Design review of an antibody Fv against a DUF2946 domain-containing protein

The starting design is an antibody Fv with no settled position on its target, a DUF2946 domain-containing protein from Alphaproteobacteria, or possibly one domain of it. All structures and binding outcomes here are computational predictions, and none comes from an assay.

Target: MLLAVIAVAAAVWFWQPLRAYALTGASYGARVACSCRYVEGRPLGSCRDDFEPGMGLVHLSEDDQARSVTATFPLLSRQTAVFREGEGCVLERWEN

Starting design: VH: EVQLQQSGAELVKPGASVKLSCTASGFKLTVLAFHWVKQRPEKGLEWIGRILTAVDFAKYDPKFQDKATITADTSSNTAYLQLSSLTSEDTAVYYCAGQLPPGKAYWGQGTTLTVSS VL: DIQMTQSPASLSASVGETVTITCRASGNIYYLQAWYQQKQGKSPQLLVYNSPNMVDGVPSRFSGSGSGTQYSLKINSLQPEDFGSYYCQHQYGRYITFGGGTKLEIK

Modelled complex:
Amino acid sequence: MLLAVIAVAAAVWFWQPLRAYALTGASYGARVACSCRYVEGRPLGSCRDDFEPGMGLVHLSEDDQARSVTATFPLLSRQTAVFREGEGCVLERWEN
Amino acid sequence: EVQLQQSGAELVKPGASVKLSCTASGFKLTVLAFHWVKQRPEKGLEWIGRILTAVDFAKYDPKFQDKATITADTSSNTAYLQLSSLTSEDTAVYYCAGQLPPGKAYWGQGTTLTVSS
Amino acid sequence: DIQMTQSPASLSASVGETVTITCRASGNIYYLQAWYQQKQGKSPQLLVYNSPNMVDGVPSRFSGSGSGTQYSLKINSLQPEDFGSYYCQHQYGRYITFGGGTKLEIK
């Protein structure tokens, strides 16, 4: 009983800072991967070599029509960067 | 249309430092990946490094990690290559190159650096 | 880190001949390979990107090919304007590497 309550309390307490950290990582990952994919012209598999070793959990996906890359930490965060003519890779707005 | 204009020839003494520049026109610096390439007389091309100006992130060939520093100034649309502790081995032509989405690459005219006592 | 070995280092050929320049990578570079031409006193010019794609405006007598660790540039029916130096290059992974170059001279 007590151990289960403590485990739940710890999970709730750490969830918010963990999500905030993952959001920061996803934002950087999306911009780097978008630049790698749509400025340098490398496939996403090669783009992972630009990441720090601690980014192993990030999933990269692309939308070639939109020229965008989405970086996802599963269950935590996702961020999308879009290549725009004249601006380079910029983060999308948060709305749907 | 993209053009890359490099700074003029430099004659410097051993041990000094030099800062070469490459100014882009026709596009914002943030649209390009900027590369610096060295070519010594009668030698091939050597990649020094590149900067992703949108995220201000530079990477270098390990050979140049302690020799070269690549920076960019987005307000002047200019990328820079700084070379330190110059020796005769640094005498070369230095090219900047801008990389756009596949099939487009733009090169500056080259800057001749001569290191002589 | 992936090294590029380019051969031959120099090549003499007559106008009208067909020549092939090869480049071998020390590991798989997954078609992320390019060829550059550099004429005497000029900046390098891109010919082939992400092999075998040709840059617009490059004459059709040039072609790139290859896969995995081995890539080639073929020049059919050599013309006087084709002499100069040729470099292979890869952009896979952390660093970019150029091959040692091939100096193409006309007999």
């Amino acid at each position: 009983m007590l151990l289960a309550v403590i485990a739940v309390a710890a999970a709730v307490w750490f969830w918010q800072p963990l999500r905030a950290y993952a959001l920061t990582g996803a934002s950087y990952g999306a911009r780097v991967a978008c630049s790698c994919r749509y400025v340098e012209g490398r496939p996403l598999g090669s783009c992972r070599d630009d990441f720090e070793p601690g980014m192993g959990l990030v999933h990269l996906s692309e939308d070639d029509q939109a020229r965008s890359v989405t970086a996802t930490f599963p269950l935590l965060s996702r961020q999308t960067a879009v290549f725009r003519e004249g601006e380079g890779c910029v983060l999308e707005r948060w709305e749907n | 249309e993209v053009q890359l204009q490099q700074s003029g020839a430099e004659l410097v003494k051993p041990g000094a430092s030099v800062k070469l520049s490459c100014t882009a026109s026709g596009f914002k610096l943030t649209v390009l990946a900027f590369h610096w390439v060295k070519q010594r007389p009668e030698k091939g091309l050597e990649w020094i490094g590149r900067i992703l100006t949108a995220v201000d992130f530079a990477k270098y060939d390990p050979k140049f990690q302690d020799k070269a520093t690549i920076t960019a100034d987005t307000s002047s649309n200019t990328a820079y290559l700084q070379l330190s502790s110059l020796t005769s081995e640094d005498t070369a032509v230095y090219y900047c190159a801008g990389q756009l989405p596949p099939g487009k690459a733009y090169w500056g005219q080259g800057t001749t650096l001569t290191v002589s006592s | 880190d992936i090294q590029m070995t380019q051969s031959p280092a120099s090549l003499s050929a007559s106008v009208g001949e067909t020549v092939t320049i090869t480049c071998r990578a020390s590991g798989n570079i997954y078609y992320l390979q390019a060829w550059y031409q550099q004429k005497q006193g000029k900046s390098p010019q891109l010919l082939v990107y992400n092999s075998p794609n040709m840059v617009d405006g490059v004459p059709s007598r040039f072609s790139g090919s290859g896969s995995g660790t081995q890539y080639s540039l073929k020049i059919n029916s050599l013309q006087p304007e084709d002499f100069g130096s040729y470099y292979c290059q890869h952009q896979y992974g952390r660093y970019i590497t150029f091959g040692g170059g091939t100096k193409l001279e006309i007999k």

Residues are numbered sequentially along each chain, not by an antibody numbering scheme. Binder residues are marked VH or VL. Each step mutates the best design so far and is compared with it.

Step 1. The mutation set VL Y92S + G93E is predicted to underperform the starting design. It removes an aromatic ring from CDR-L3 and replaces a flexible glycine with an acid. The Fv has no reliable pose before or after, so contacts cannot explain the loss.

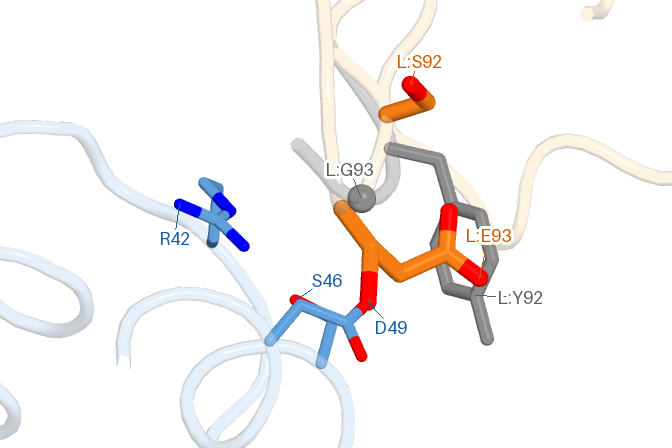
VL Y92S + G93E with target R42, S46 and D49; in the close-ups, old side chains are gray, new ones orange and target residues blue. Here and below, any dashes link polar atoms that lie close in one sampled model; the text follows the consensus of the predictions, so the two can differ.

Step 2. Binding is evaluated for VH T30F + L100V, which is predicted to hurt it. CDR-H1 gains a large ring and CDR-H3 a shorter, branched side chain. Placement remains uncertain, and neither change can be tied to a target residue.

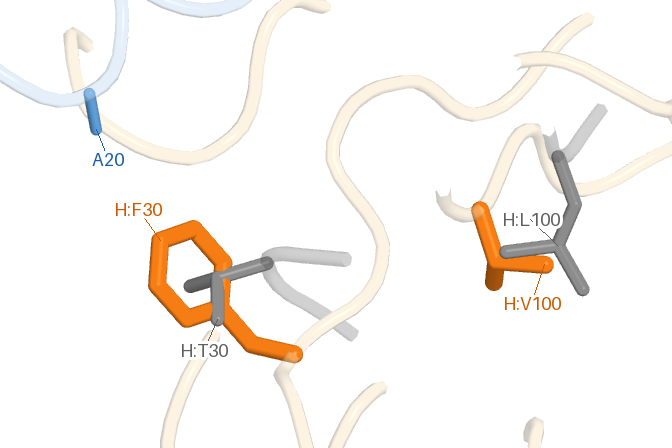
VH T30F + L100V with target A20, the old binder overlaid on the new pose.

Step 3. The predicted outcome of VH Q99K + VL R94H for engagement of the target is a loss. CDR-H3 acquires a positive charge while CDR-L3 largely gives one up. Without a dependable pose, the cause stays open.

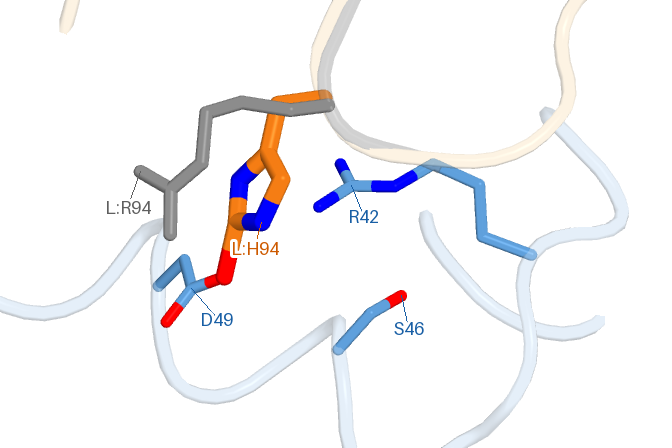
VL R94H with target R42, S46 and D49, the old binder overlaid on the new pose.

Step 4. VH A54L + V55S is expected to bind less well than the starting design. The pair shifts hydrophobic bulk from one CDR-H2 position to its neighbor and adds a hydroxyl, but the Fv still finds no definite site.

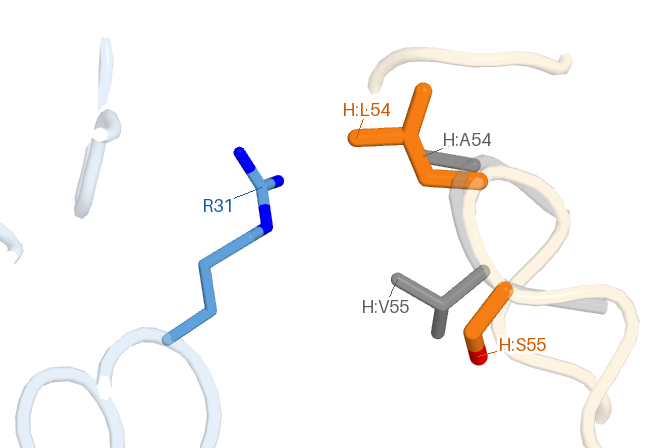
VH A54L + V55S with target R31, the old binder overlaid on the new pose.

Step 5. VH L32I + P102L hurts modelled binding. One mutation moves a side-chain branch in CDR-H1, and the other lifts a proline's constraint on the CDR-H3 backbone. There are no trustworthy contacts to show which matters.

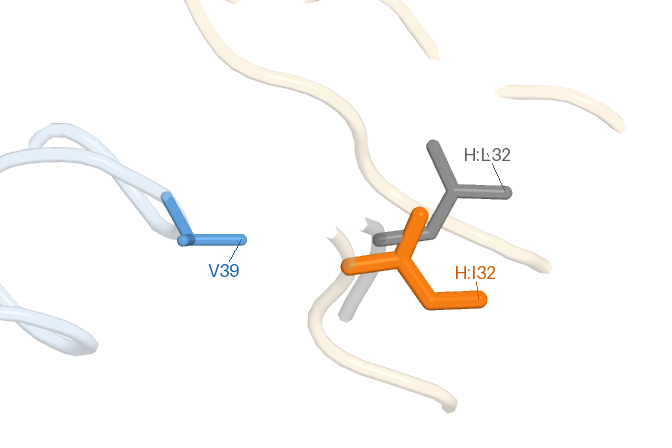
VH L32I with target V39.

Step 6. For VH L52I + K59R, the predicted outcome is essentially no change. Both CDR-H2 mutations are conservative, keeping a hydrophobe and a positive charge respectively. The pose stays unresolved and the starting design stays in place.

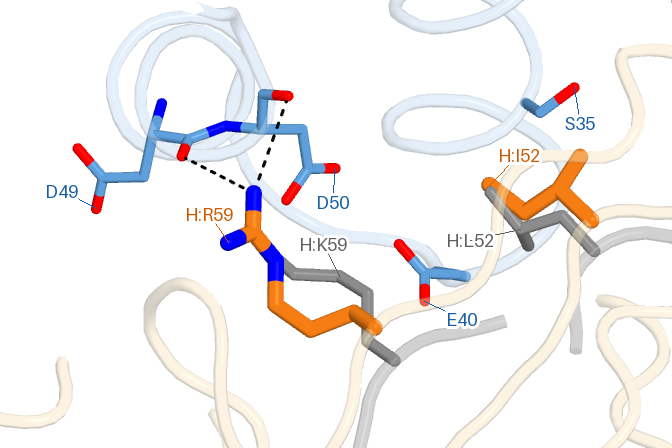
VH L52I + K59R with target S35, E40, D49 and D50.

Step 7. The set VH P101R + VL Q91N is predicted to outperform the starting design. The Fv now takes a defined pose. In CDR-H3, VH R101 lies against target E85 and forms a salt bridge with it. In CDR-L3, the shorter amide of VL N91 hydrogen-bonds to the backbone of target E40 and rests on target R42. These separate anchors plausibly fix the orientation, though their shares cannot be separated. Both mutations are carried forward.

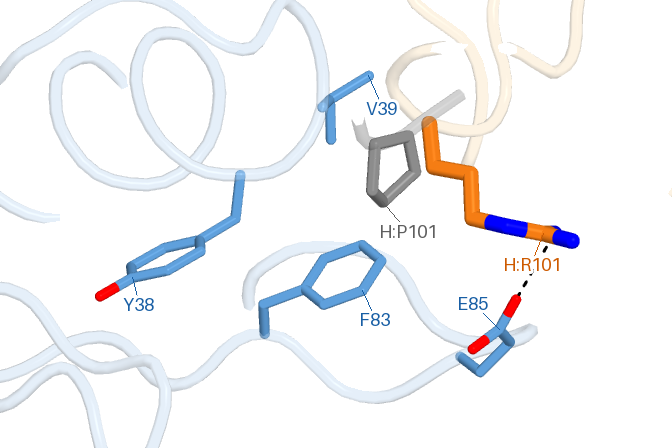
VH P101R with target Y38, V39, F83 and E85.

Step 8. VH F27H + VL G93L neither helps nor hurts predicted binding. In CDR-H1, histidine sits against target G86 as phenylalanine did. At VL 93, the backbone keeps its hydrogen bond to target R42 but loses the one to target S46. Neither new side chain adds a contact, and neither is kept.

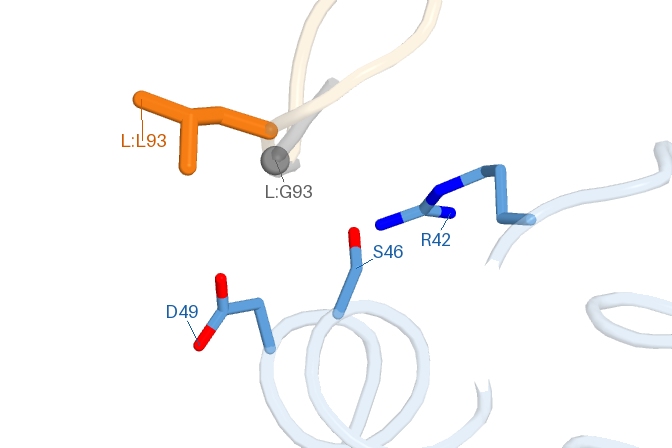
VL G93L with target R42, S46 and D49.

Step 9. The computed outcome of VH R101K + P102W is a loss. Lysine preserves the salt bridge to target E85 and also reaches target F83. VH P102 lay against target V39 and G41, whereas tryptophan keeps G41 but trades V39 for R37. Since the charge pair survives, the poorer fit of a large ring in place of a compact proline is the likelier cause.

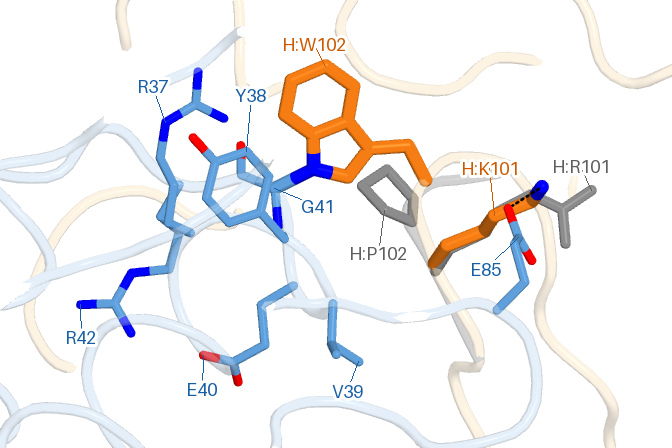
VH R101K + P102W with target R37, V39, G41 and E85 among the residues drawn.

Step 10. VH V31S + A54F is expected to outperform the best design so far. VH A54 only grazed target R31, while phenylalanine spreads across R31, V32 and S35 on a target helix. In CDR-H1, serine keeps valine's contact with target E87 but leaves G86. Nearby, VH V55 shifts from target R31 to V32, and VH F57 leaves target Y28 and D50. The ring's broader coverage of the helix probably drives the gain, although it is not tested alone. Both mutations are kept.

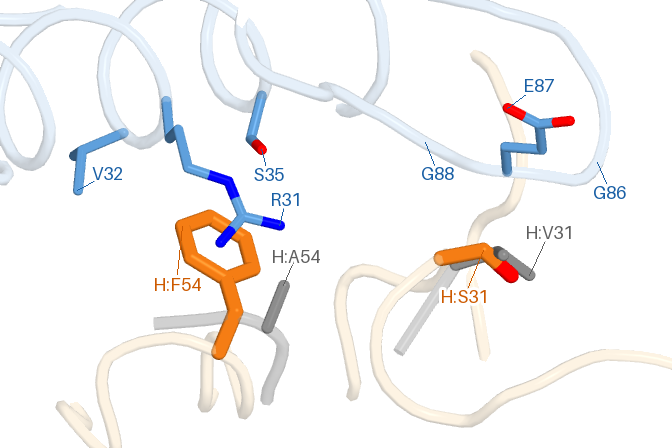
VH V31S + A54F with target R31, V32, S35 and G86 to G88.

Step 11. Binding is evaluated for VH S31L + VL L32I, with no appreciable change predicted. VH L31 adds target G86 to the contact with E87, and VL I32 meets target P43 as leucine did. Elsewhere, VH Q99 and VL N91 gain hydrogen bonds to target E40 and R42 respectively, while VH F27 leaves target G86 and VH R101 stops packing on target E85. The exchanges may cancel, and the step 10 design stands.

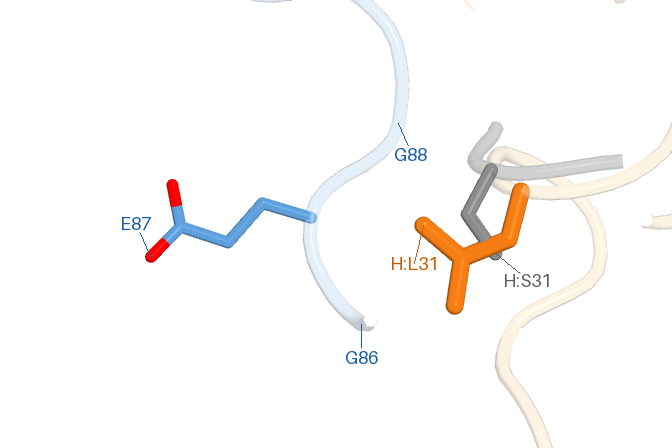
VH S31L with target G86, E87 and G88.

Step 12. The predicted outcome of VH L52K + K59Y is no real change. VH L52 covered target V32 and S35. Lysine keeps V32 and forms salt bridges with target E40 and D50, but comes close to the like charge of target R42. Tyrosine at VH 59 escapes a similar repulsion, exchanging its salt bridge to target D50 for packing and a hydrogen bond to that residue's backbone. The positive charge has effectively just moved, which may explain the tie despite new hydrogen bonds elsewhere. The pair is not adopted.

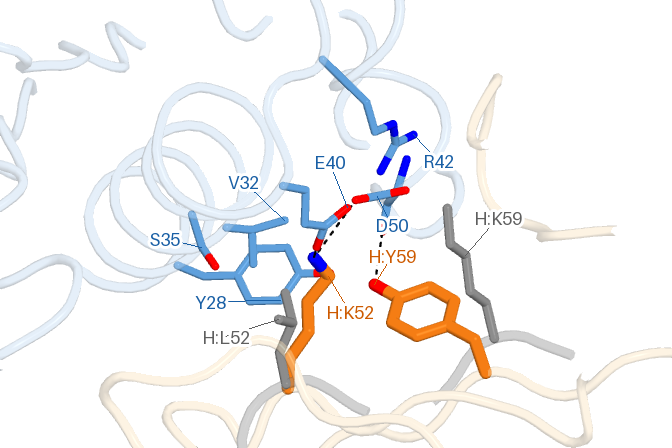
VH L52K + K59Y with target Y28, V32, S35, E40, R42 and D50.

Step 13. VH F27H + P102R is predicted to underperform the best design so far. Histidine stays against target G86 and adds a hydrogen bond to its backbone. Arginine keeps target G41 and makes a backbone-to-backbone hydrogen bond with V39, but it gives up proline's packing on target Y38 and V39 and brings positive charge near target R37. VH F27H was part of a neutral pair in step 8, so suspicion falls on VH 102.

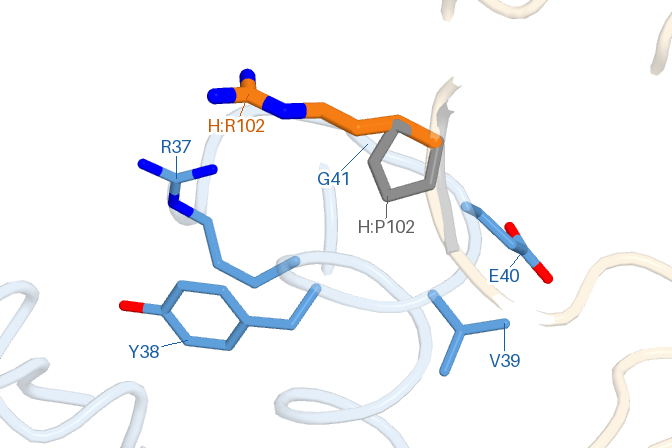
VH P102R with target R37 to G41.

Step 14. VH R101L + VL N91Y hurts computed binding. Leucine touches target F83 but cannot replace arginine's salt bridge with E85. VL N91 rested against target R42, whereas the bulkier tyrosine only brushes E40 and R42. VH P102 picks up target E40 and VH V55 loses target V32. Both anchors from step 7 are disturbed, so either could account for the loss.

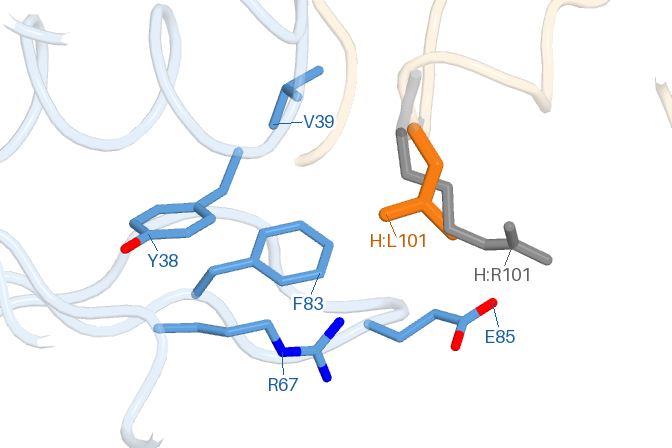
VH R101L with target Y38, V39, R67, F83 and E85.

Step 15. For VH F54D + VL R94Y, the expected outcome is a loss. Aspartate makes only glancing contact with target R31 and C89, with no salt bridge, and VH V55 slips from target V32 back to R31. VL Y94 packs against target D49 and D50, where arginine hardly reached D49, and VL N91 regains its hydrogen bond to target E40. Losing the ring's cover over the helix appears to outweigh those gains, consistent with step 10.

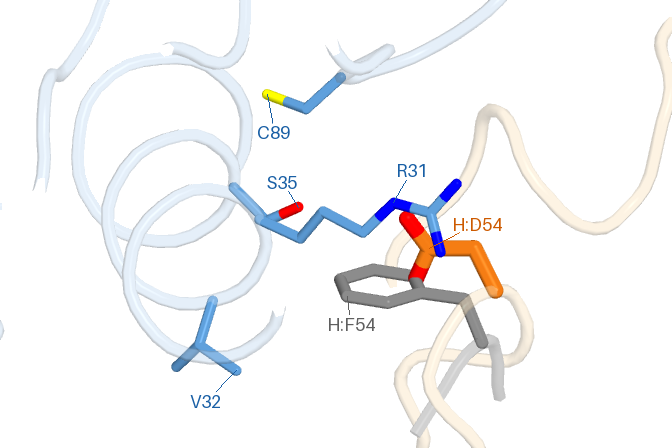
VH F54D with target R31, V32, S35 and C89.

Step 16. The set VH Q99I + VL N91Y is predicted to fall far below the best design so far. In CDR-H3, VH Q99 hydrogen-bonded to the backbone of target V39 and lay against V39 and E40. Isoleucine has no polar group and retains only the V39 packing. VL Y91 again scarcely meets target E40 and R42, while VH L52 and V55 lose target S35 and V32 respectively. Step 14 shares the tyrosine and falls less, which suggests that the amide at VH 99 is especially valuable.

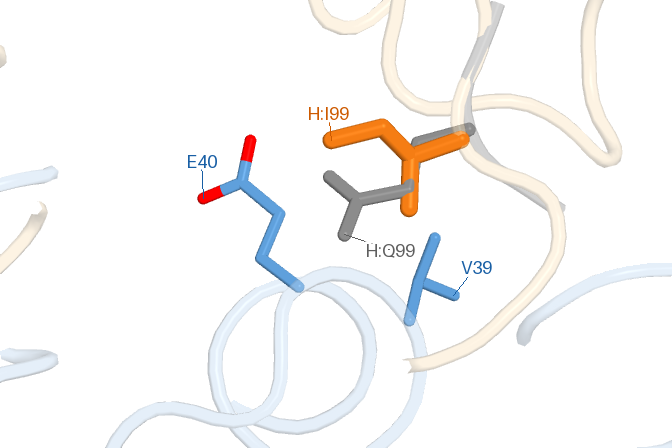
VH Q99I with target V39 and E40.

Step 17. Binding is evaluated for VH L32A + VL L32Y, which is predicted to help it. VH L32 had no persistent contact, and alanine just grazes target V39. In CDR-L1, tyrosine extends leucine's contact with target P43 across G41, R42 and P43. VH Q99 and VL N91 both gain hydrogen bonds to the backbone of target E40, and VL Y92 reaches target P43. VH F27 leaves target G86, and VH R101 loses its packing on target E85 but keeps the salt bridge. The ring may seat the target loop better, or the alanine may make room for a closer approach. Both mutations are kept.

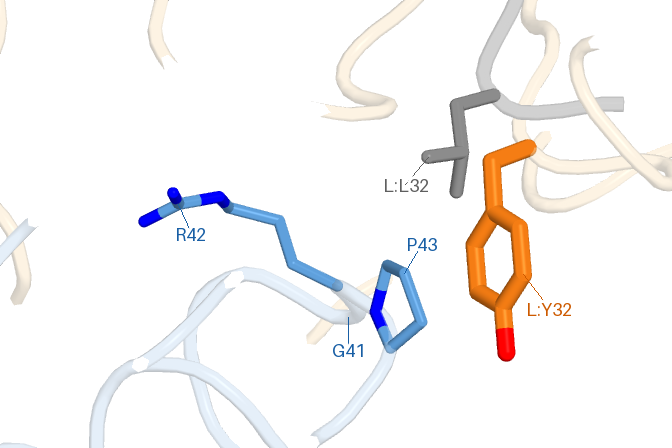
VL L32Y with target G41, R42 and P43.

The best design overall comes from step 17 and carries VH V31S + L32A + A54F + P101R and VL L32Y + Q91N. It is predicted to bind far better than the starting design, with moderate confidence in the interface.

Final design: VH: EVQLQQSGAELVKPGASVKLSCTASGFKLTSAAFHWVKQRPEKGLEWIGRILTFVDFAKYDPKFQDKATITADTSSNTAYLQLSSLTSEDTAVYYCAGQLRPGKAYWGQGTTLTVSS VL: DIQMTQSPASLSASVGETVTITCRASGNIYYYQAWYQQKQGKSPQLLVYNSPNMVDGVPSRFSGSGSGTQYSLKINSLQPEDFGSYYCQHNYGRYITFGGGTKLEIK

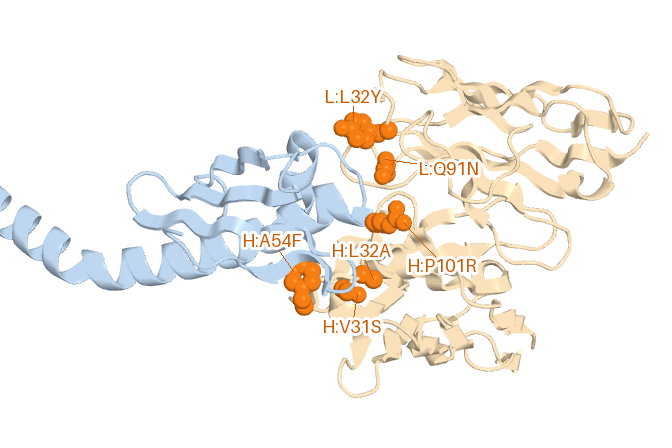
The whole final complex, with the target pale blue, the binder pale orange and side chains that differ from the start as orange spheres.

Because mutations always come in pairs, preferences at single positions are inferences. The predictions favor a binder centered on target V39 to P43, where a helix runs into a loop with an accessible backbone. Amides at VH Q99 and VL N91 hydrogen-bond to that backbone, a compact proline at VH 102 fits against target Y38, V39 and G41, and a tyrosine at VL 32 covers the loop, paired with a small residue at VH 32. Around this center, the predictions favor an aromatic ring at VH 54 on target R31, V32 and S35, flanked by hydrophobic VH L52 and V55, and a positive charge at VH 101 for target E85. VH R50 and K59 and VL R94 supply further salt bridges to the acidic patch of target E40, D49 and D50, while VH 27 and 31 appear more tolerant of change.

The predictions argue against a hydrophobe at VH 99, a bulky ring at VL 91, a large or positive residue at VH 102 near target R37, an uncharged residue at VH 101 and a small acid at VH 54. They also favor caution with any positive charge aimed at the acidic patch, since target R42 lies close enough to repel it.